# A minibinder on the sheet of a CopG family protein

A lone lysine stands among the mostly nonpolar side chains of a sheet on the target, a CopG family ribbon-helix-helix protein from a Thorarchaeota archaeon. A 79-residue minibinder is modelled against this sheet, touching it mainly through a helix and also through a strand.

Target sequence: MAIVAVSMPDSDLNELEKMQTDGGFSSRSEVVRHALQSLIAEQRTLELASGDITAVFTVIYSERGKNDQCDQVQHDYSRMVAAVMHAHATDGGCVEVMLVKGAASGVREFLNRLRTQRQVIRVQVSLVGAQ

Starting binder sequence: GREVLELSADIRSESGSRPLLERRVVAPSPAAPEFIRAAQAILVEVNRFMEAAAARGDRILSIDLSARIRPKRPGEPDN

In silico complex, binder last:
């Protein structure tokens, strides 16, 4: 077993402690391990997907990525975007939540294009209705 | 302060319009987990409606989505 020290904002630590209590986890380390495994599982599910899939992408852009950058990658893959919600974050950036439908390889390509944008802070992916 | 996220989806099909999908969420920011969960939930419901319409041979005419963020007003209730 390895021991790792992790620094985080106080707000994240508060949320971790709330999740431990509310979720019935025996330690903060247990919450972190569960979160890591959930993230790993999400990534592997998309990597192993085949055929036509439906996914929900949540894209968080930095304040400098607002407007023009939000549009370009989405335009290139617009054929896959069945629906989108777009909102400005309080820190000046933007958040987009997209319903994405298409061949698994195309969906992965879209995800990779988003993740390589400098203004993209985070992309979360959920598969919907996978076989 | 706190912000109010107002989310809606209005979906219309050839057989008729659908019930309004609405959510109001009070959260510290649009990037807060509460906002993301609410937006994801609405899009999952949109997808469910789209798939059900396809299964019955019903064509979707429009999907109108709205997400608005405003400061919580004095006296306005929390979630």
């Amino acid at each position: 077993m390895a021991i790792v020290a992790v620094s985080m904002p106080d707000s994240d630590l508060n949320e971790l402690e709330k999740m431990q209590t509310d979720g019935g986890f025996s330690s903060r380390s247990e919450v972190v391990r569960h979160a890591l495994q959930s993230l790993i599982a999400e990534q592997r599910t998309l990597e192993l997907a085949s055929g036509d899939i439906t996914a929900v992408f949540t894209v968080i852009y930095s304040e400098r990525g607002k407007n023009d950058q939000c549009d370009q990658v989405q335009h290139d893959y617009s054929r896959m975007v069945a629906a989108v919600m777009h909102a400005h974050a309080t820190d000046g950036g933007c958040v987009e939540v997209m319903l994405v439908k298409g061949a698994a390889s195309g969906v992965r390509e879209f995800l990779n294009r988003l993740r390589t944008q400098r203004q993209v802070i985070r992309v979360q992916v959920s598969l919907v209705g996978a076989q | 302060g706190r912000e109010v996220l107002e989310l809606s989806a209005d979906i219309r099909s050839e057989s008729g319009s659908r019930p309004l999908l609405e959510r109001r969420v009070v959260a510290p920011s649009p990037a807060a987990p509460e906002f993301i969960r609410a937006a994801q939930a609405i899009l999952v419901e949109v997808n469910r409606f789209m798939e059900a319409a396809a299964a019955r041979g019903d064509r979707i005419l429009s999907i109108d989505l709205s997400a608005r963020i405003r400061p919580k007003r004095p006296g306005e209730p929390d979630n």

Every structure here, and every gain, loss or lack of change in affinity, is a computed estimate and not a measurement. Each mutant carries one swap in the binder and is compared with the running best, which at first is the starting design.

## The entry to the helix

What does Ser29Asp do in a binder loop where the serine makes no lasting contact with the target? The swap is expected to reduce affinity. The aspartate finds no steady partner either, so the contacts leave this result unexplained.

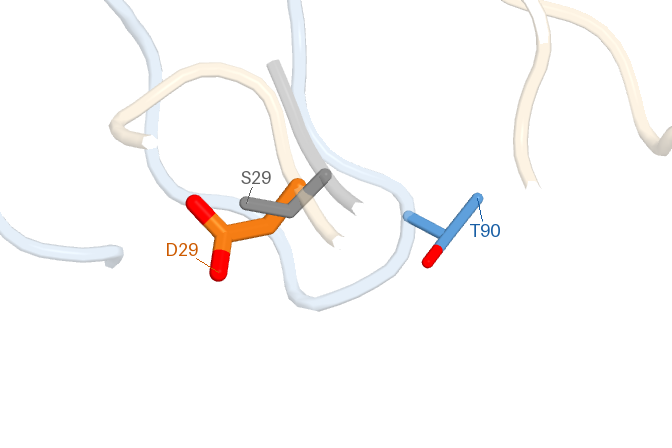
Ser29Asp near target Thr90, with the old side chain in gray, the new one in orange and target residues in blue, as in all the close-ups. Each close-up shows one of several predicted models, with close polar atoms joined by dashes; the text follows the consensus of the predictions, so the two can differ.

How does Ala31Glu fare early in the helix, where the alanine only grazes target Ile60, Val95 and Arg122? A drop in affinity is expected. The glutamate lies close to target Asp91, and binder Phe35 loses its contact with target Ala87. Repulsion between the two acids may contribute, as may the cost of bringing a charge near nonpolar residues.

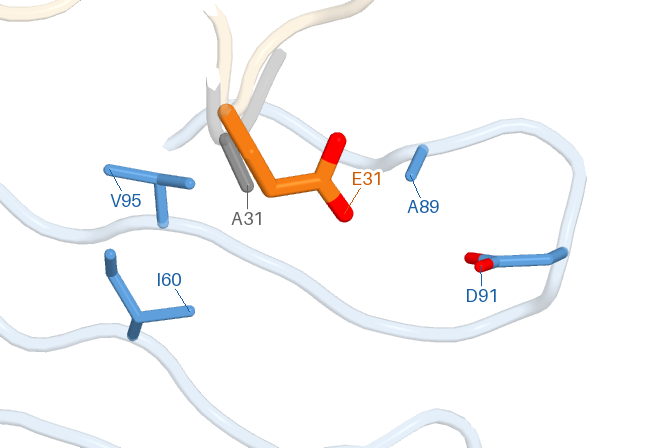
Ala31Glu with target Ile60, Ala89, Asp91 and Val95.

What happens when Ala31Asp puts a shorter acid in place of the same lightly touching alanine? This mutant is expected to reduce affinity sharply. Its position on the target is too uncertain for contacts to be read. Both acids fare poorly here, and aspartate may do worse because it holds its charge close to the backbone, with little freedom to turn toward water.

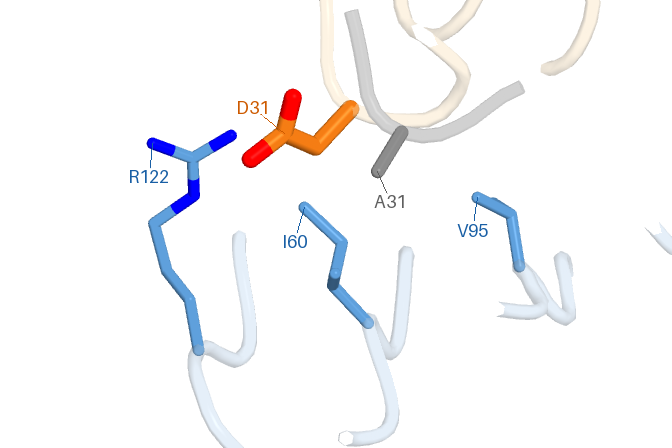
Ala31Asp with target Ile60, Val95 and Arg122.

## Across the middle of the sheet

How does Ile42Phe affect a helix position where the isoleucine rests against target Met85? Affinity is expected to fall. The phenylalanine still meets Met85, which binder Leu43 now also reaches, but binder Phe35 comes away from target Ala87 and Val95. The larger ring may change how the helix sits on the sheet.

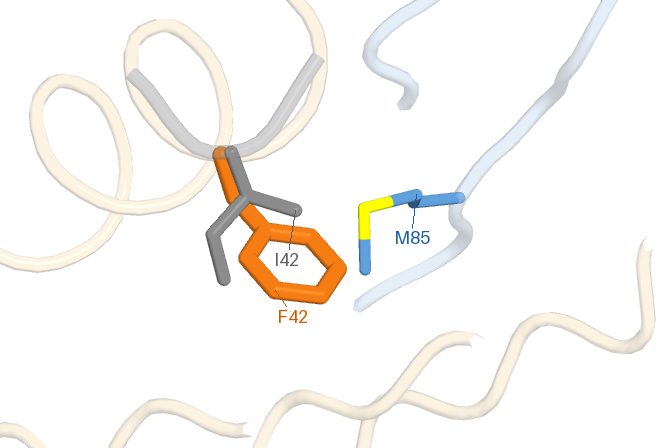
Ile42Phe with target Met85.

What follows from Asn47Ser, given that the asparagine leans on target Leu99 and hydrogen-bonds to target Lys101? The expected result is reduced affinity. Serine keeps the Leu99 contact but not the hydrogen bond, probably because it is too short. Binder Leu43 also parts from Leu99, and binder Phe35 from target Ala87 and Val95.

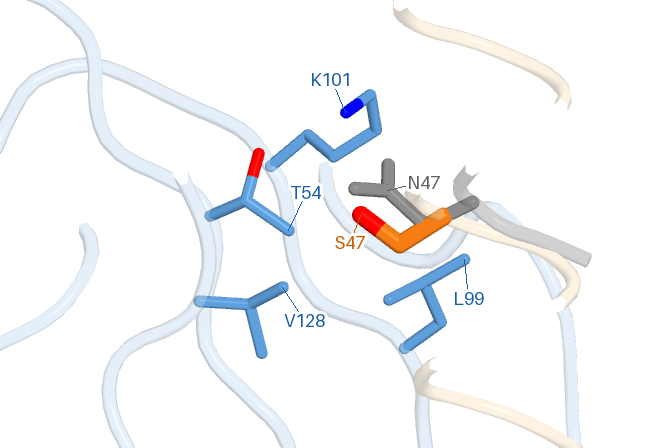
Asn47Ser with target Thr54, Leu99, Lys101 and Val128.

What does Leu65Phe do in the binder's third strand, where the leucine lies against target Ala83, Val84 and Met85? It is expected to reduce affinity. The ring touches Ala83 and Met85 but not Val84, and binder Phe35 loses target Ala87 and Val95. A plausible reading is that phenylalanine is too bulky for the space between the two proteins here.

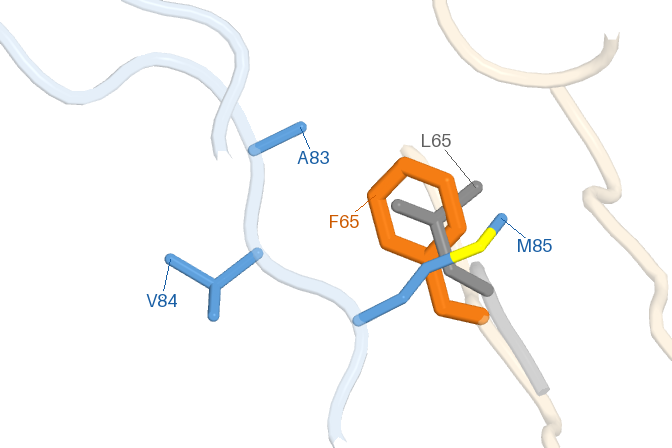
Leu65Phe with target Ala83, Val84 and Met85.

## Around target Ala87 and Asp91

How does the design respond to Phe35Leu, which replaces the helix ring lying on target Ala87 and Val95? Affinity is expected to stay about the same, so the running best is kept. The leucine makes no steady contact with the target. This suggests that the ring's particular contacts are dispensable, at least when a sizeable nonpolar side chain takes its place.

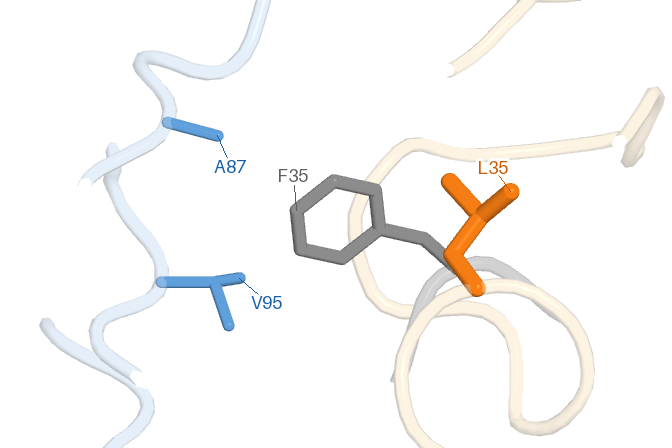
Phe35Leu with target Ala87 and Val95.

What comes of Glu3Arg, a charge reversal in the binder's first strand, where the glutamate just brushes target Thr90? Little change in affinity is expected, and the swap is not carried forward. The arginine forms a salt bridge with target Asp91, while binder Phe35 loses target Ala87 and Val95. A salt bridge at the rim may be worth little, since water competes for both charges.

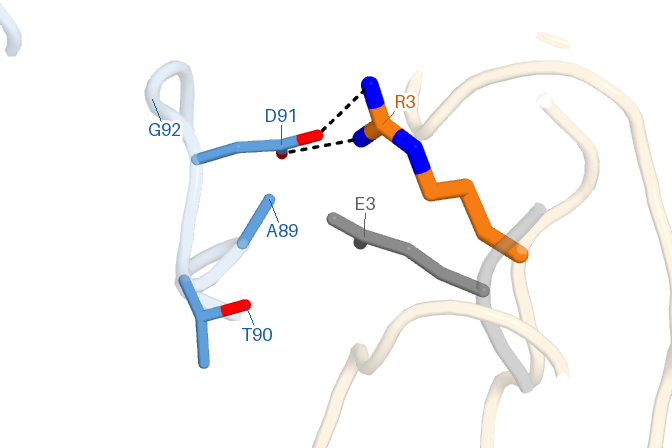
Glu3Arg with target Ala89, Thr90, Asp91 and Gly92.

## Around target Leu99 and Lys101

What is the effect of Asn47Arg, replacing the asparagine that touches target Leu99 and hydrogen-bonds to Lys101? A large reduction in affinity is expected. The model cannot place this mutant reliably. Arginine is long, positive and unable to accept a hydrogen bond from lysine with its side chain. Together with the serine result, this suggests that the position favors an acceptor of about asparagine's length.

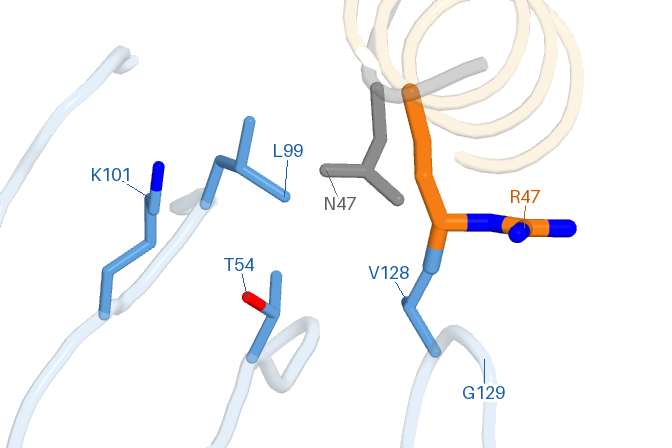
Asn47Arg with target Thr54, Leu99, Lys101, Val128 and Gly129.

How does Met50Lys fare one helical turn further on, where the methionine makes only glancing contact with target Ala82, Leu99 and Lys101? It is expected to reduce affinity greatly, and no dependable arrangement of the complex emerges. The lysine would probably put a charge against nonpolar surface and beside the target's own lysine. Even a light contact can sit in surroundings that restrict its chemistry.

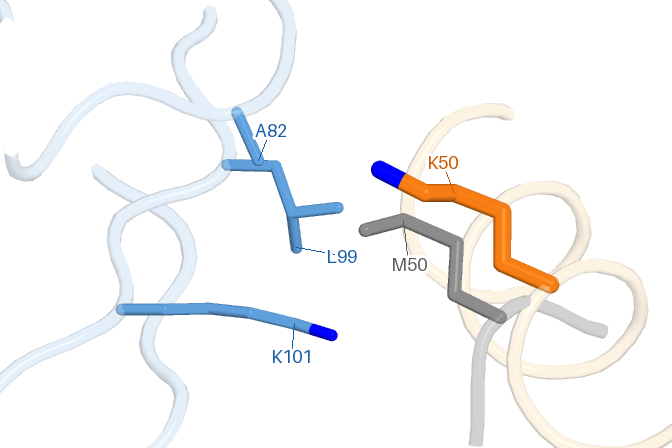
Met50Lys with target Ala82, Leu99 and Lys101.

What does Leu43Lys do in the middle of the helix, where the leucine nestles against target Val97, Met98 and Leu99? Expected affinity falls steeply. The binding geometry becomes uncertain, so no new contacts can be assigned. The likely cause is a charge buried in a hydrophobic patch, stripped of water and without an acidic partner.

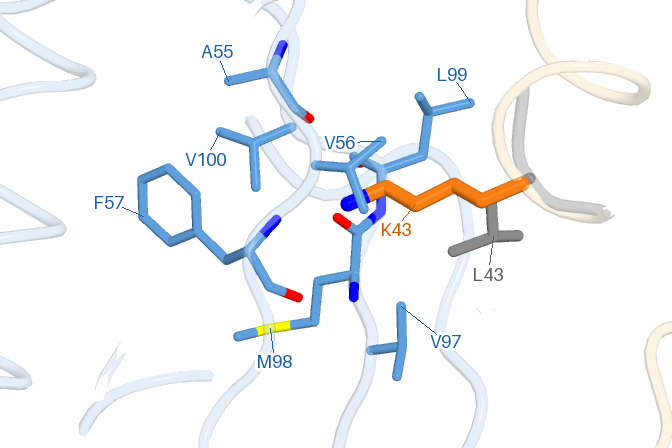
Leu43Lys, laid onto the earlier design's pose, with target residues including Val56, Val97, Met98 and Leu99.

## Around target Val95 and Thr58

What happens with Phe35His, which puts a polar ring where the phenylalanine covers target Ala87 and Val95? The swap is expected to reduce affinity. Histidine holds no steady contact, and binder Leu43 loses target Leu99. Leucine also lacks contacts at position 35 yet comes out about even, so polarity is a likelier cause than the missing contacts.

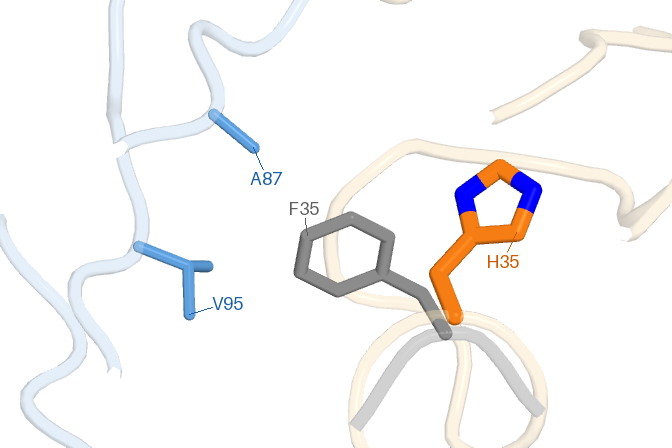
Phe35His with target Ala87 and Val95.

And what of Phe35Thr, which trades that same ring on target Ala87 and Val95 for a small, branched side chain? Lower affinity is again expected. Threonine makes no lasting contact, although binder Ala31 now settles against target Ile60. Across the substitutions here, hydrophobic bulk seems to matter more than aromatic character, and threonine also suits a helix less well than leucine does.

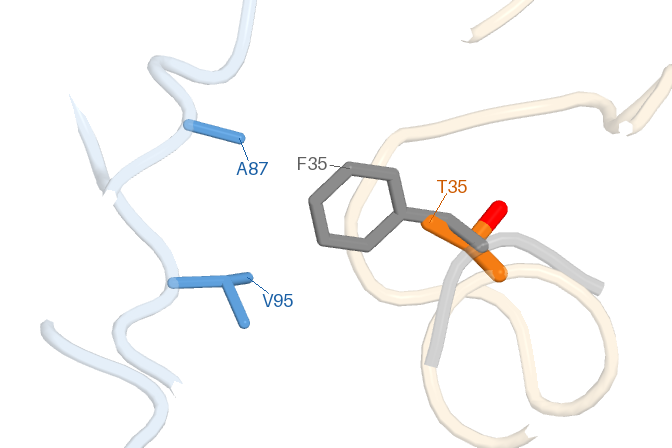
Phe35Thr with target Ala87 and Val95.

How does Gln40Phe affect a helix position where the glutamine touches target Val56 and hydrogen-bonds to Thr58? Expected affinity is essentially unchanged, and the starting design remains the running best. The phenylalanine gives up the hydrogen bond but lies against target Val56 and Ser126. The ring's packing may roughly make up for the lost polar contact.

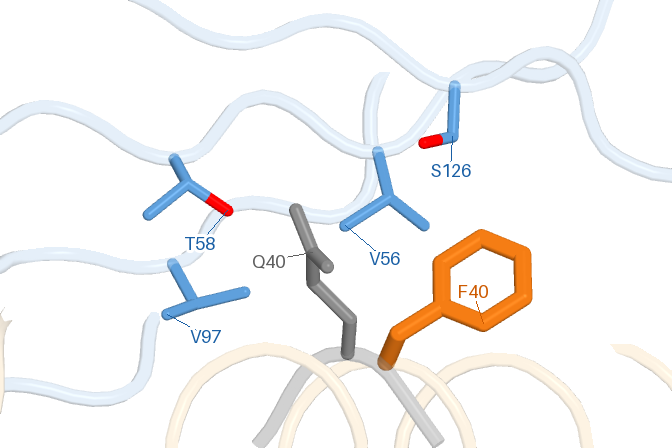
Gln40Phe with target Val56, Thr58, Val97 and Ser126.

## The binder's third strand and the far end of its helix

What does Leu65Val do in place of the strand leucine that contacts target Ala83, Val84 and Met85? It is expected to enhance affinity, and this mutant becomes the running best. Valine touches only Met85. Binder Met50 now rests against target Lys101, while binder Phe35 loses target Val95.

Valine is well suited to strands, and its smaller size may let the binder settle more comfortably. That reading also fits the poorer result with the larger phenylalanine.

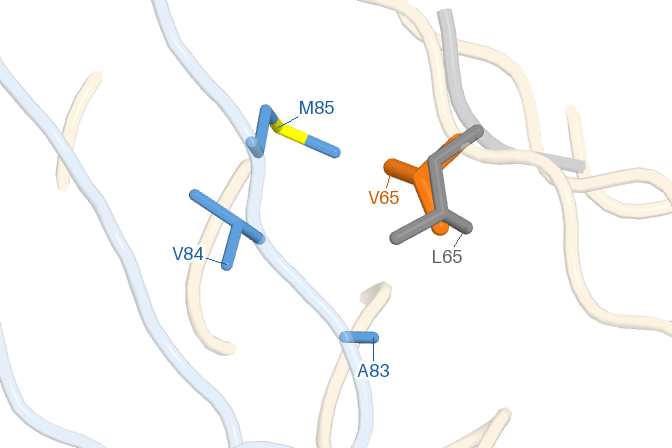
Leu65Val with target Ala83, Val84 and Met85.

With Val65 in place, what follows from Ala54Arg, at a helix position where the alanine has no steady contact with the target? Enhanced affinity is expected, so the swap joins the running best. The arginine lies near target Lys101, a pairing of like charges that does not explain the gain.

Elsewhere, binder Phe35 gains target Met85 and His86 and recovers Val95, while binder Pro30 loses target Ala89 and binder Gln40 loses target Val56. The benefit may therefore be indirect, through a shift in how the helix is seated.

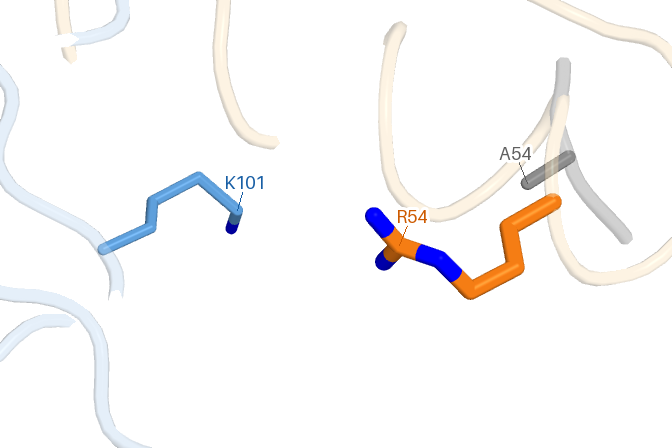
Ala54Arg with target Lys101.

## What this target wants from a binder

The best design overall is Leu65Val + Ala54Arg. It is expected to enhance affinity greatly over the starting design, and its interface is modelled with confidence.

Final binder sequence: GREVLELSADIRSESGSRPLLERRVVAPSPAAPEFIRAAQAILVEVNRFMEAARARGDRILSIDVSARIRPKRPGEPDN

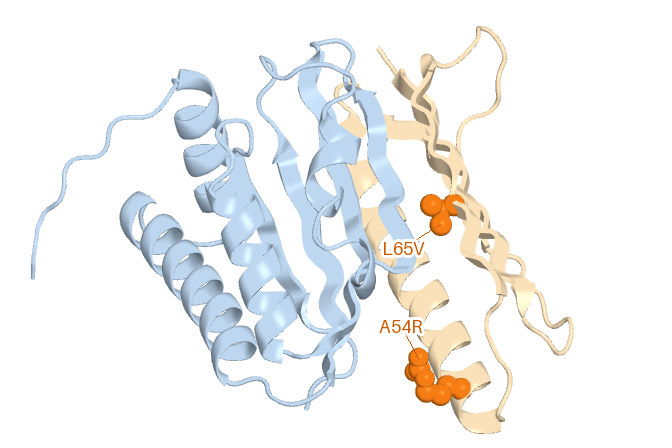
The whole final complex, with the target in pale blue, the binder in pale orange and the side chains of Val65 and Arg54 as orange spheres.

The predictions favor a hydrophobic face laid over target Met85, Val97 and Leu99. In the final model, binder Leu7, Phe35, Ala39, Ile42, Leu43 and Val65 gather around Met85, while Leu43 and Val46 cover Leu99. Binder Ile36 meets target Thr58 and Val95, and Ile69 meets Ala87. Among the positions tested, the predictions favor leucine at 43, a large nonpolar residue at 35, isoleucine over phenylalanine at 42, and a compact valine at 65.

At target Lys101, the favored design offers a hydrogen bond from binder Asn47, a salt bridge from Glu51 and nonpolar contact from Met50. Position 40 is more permissive, taking either a glutamine that bonds to target Thr58 or a phenylalanine that packs nearby.

The predictions weigh most heavily against positive charge at binder positions 43, 47 and 50 and aspartate at 31. They also disfavor glutamate at 31, aspartate at 29, serine at 47, histidine or threonine at 35, and phenylalanine at 42 or 65. Charge has to be judged position by position, since arginine is favored at 54 despite the nearby target lysine.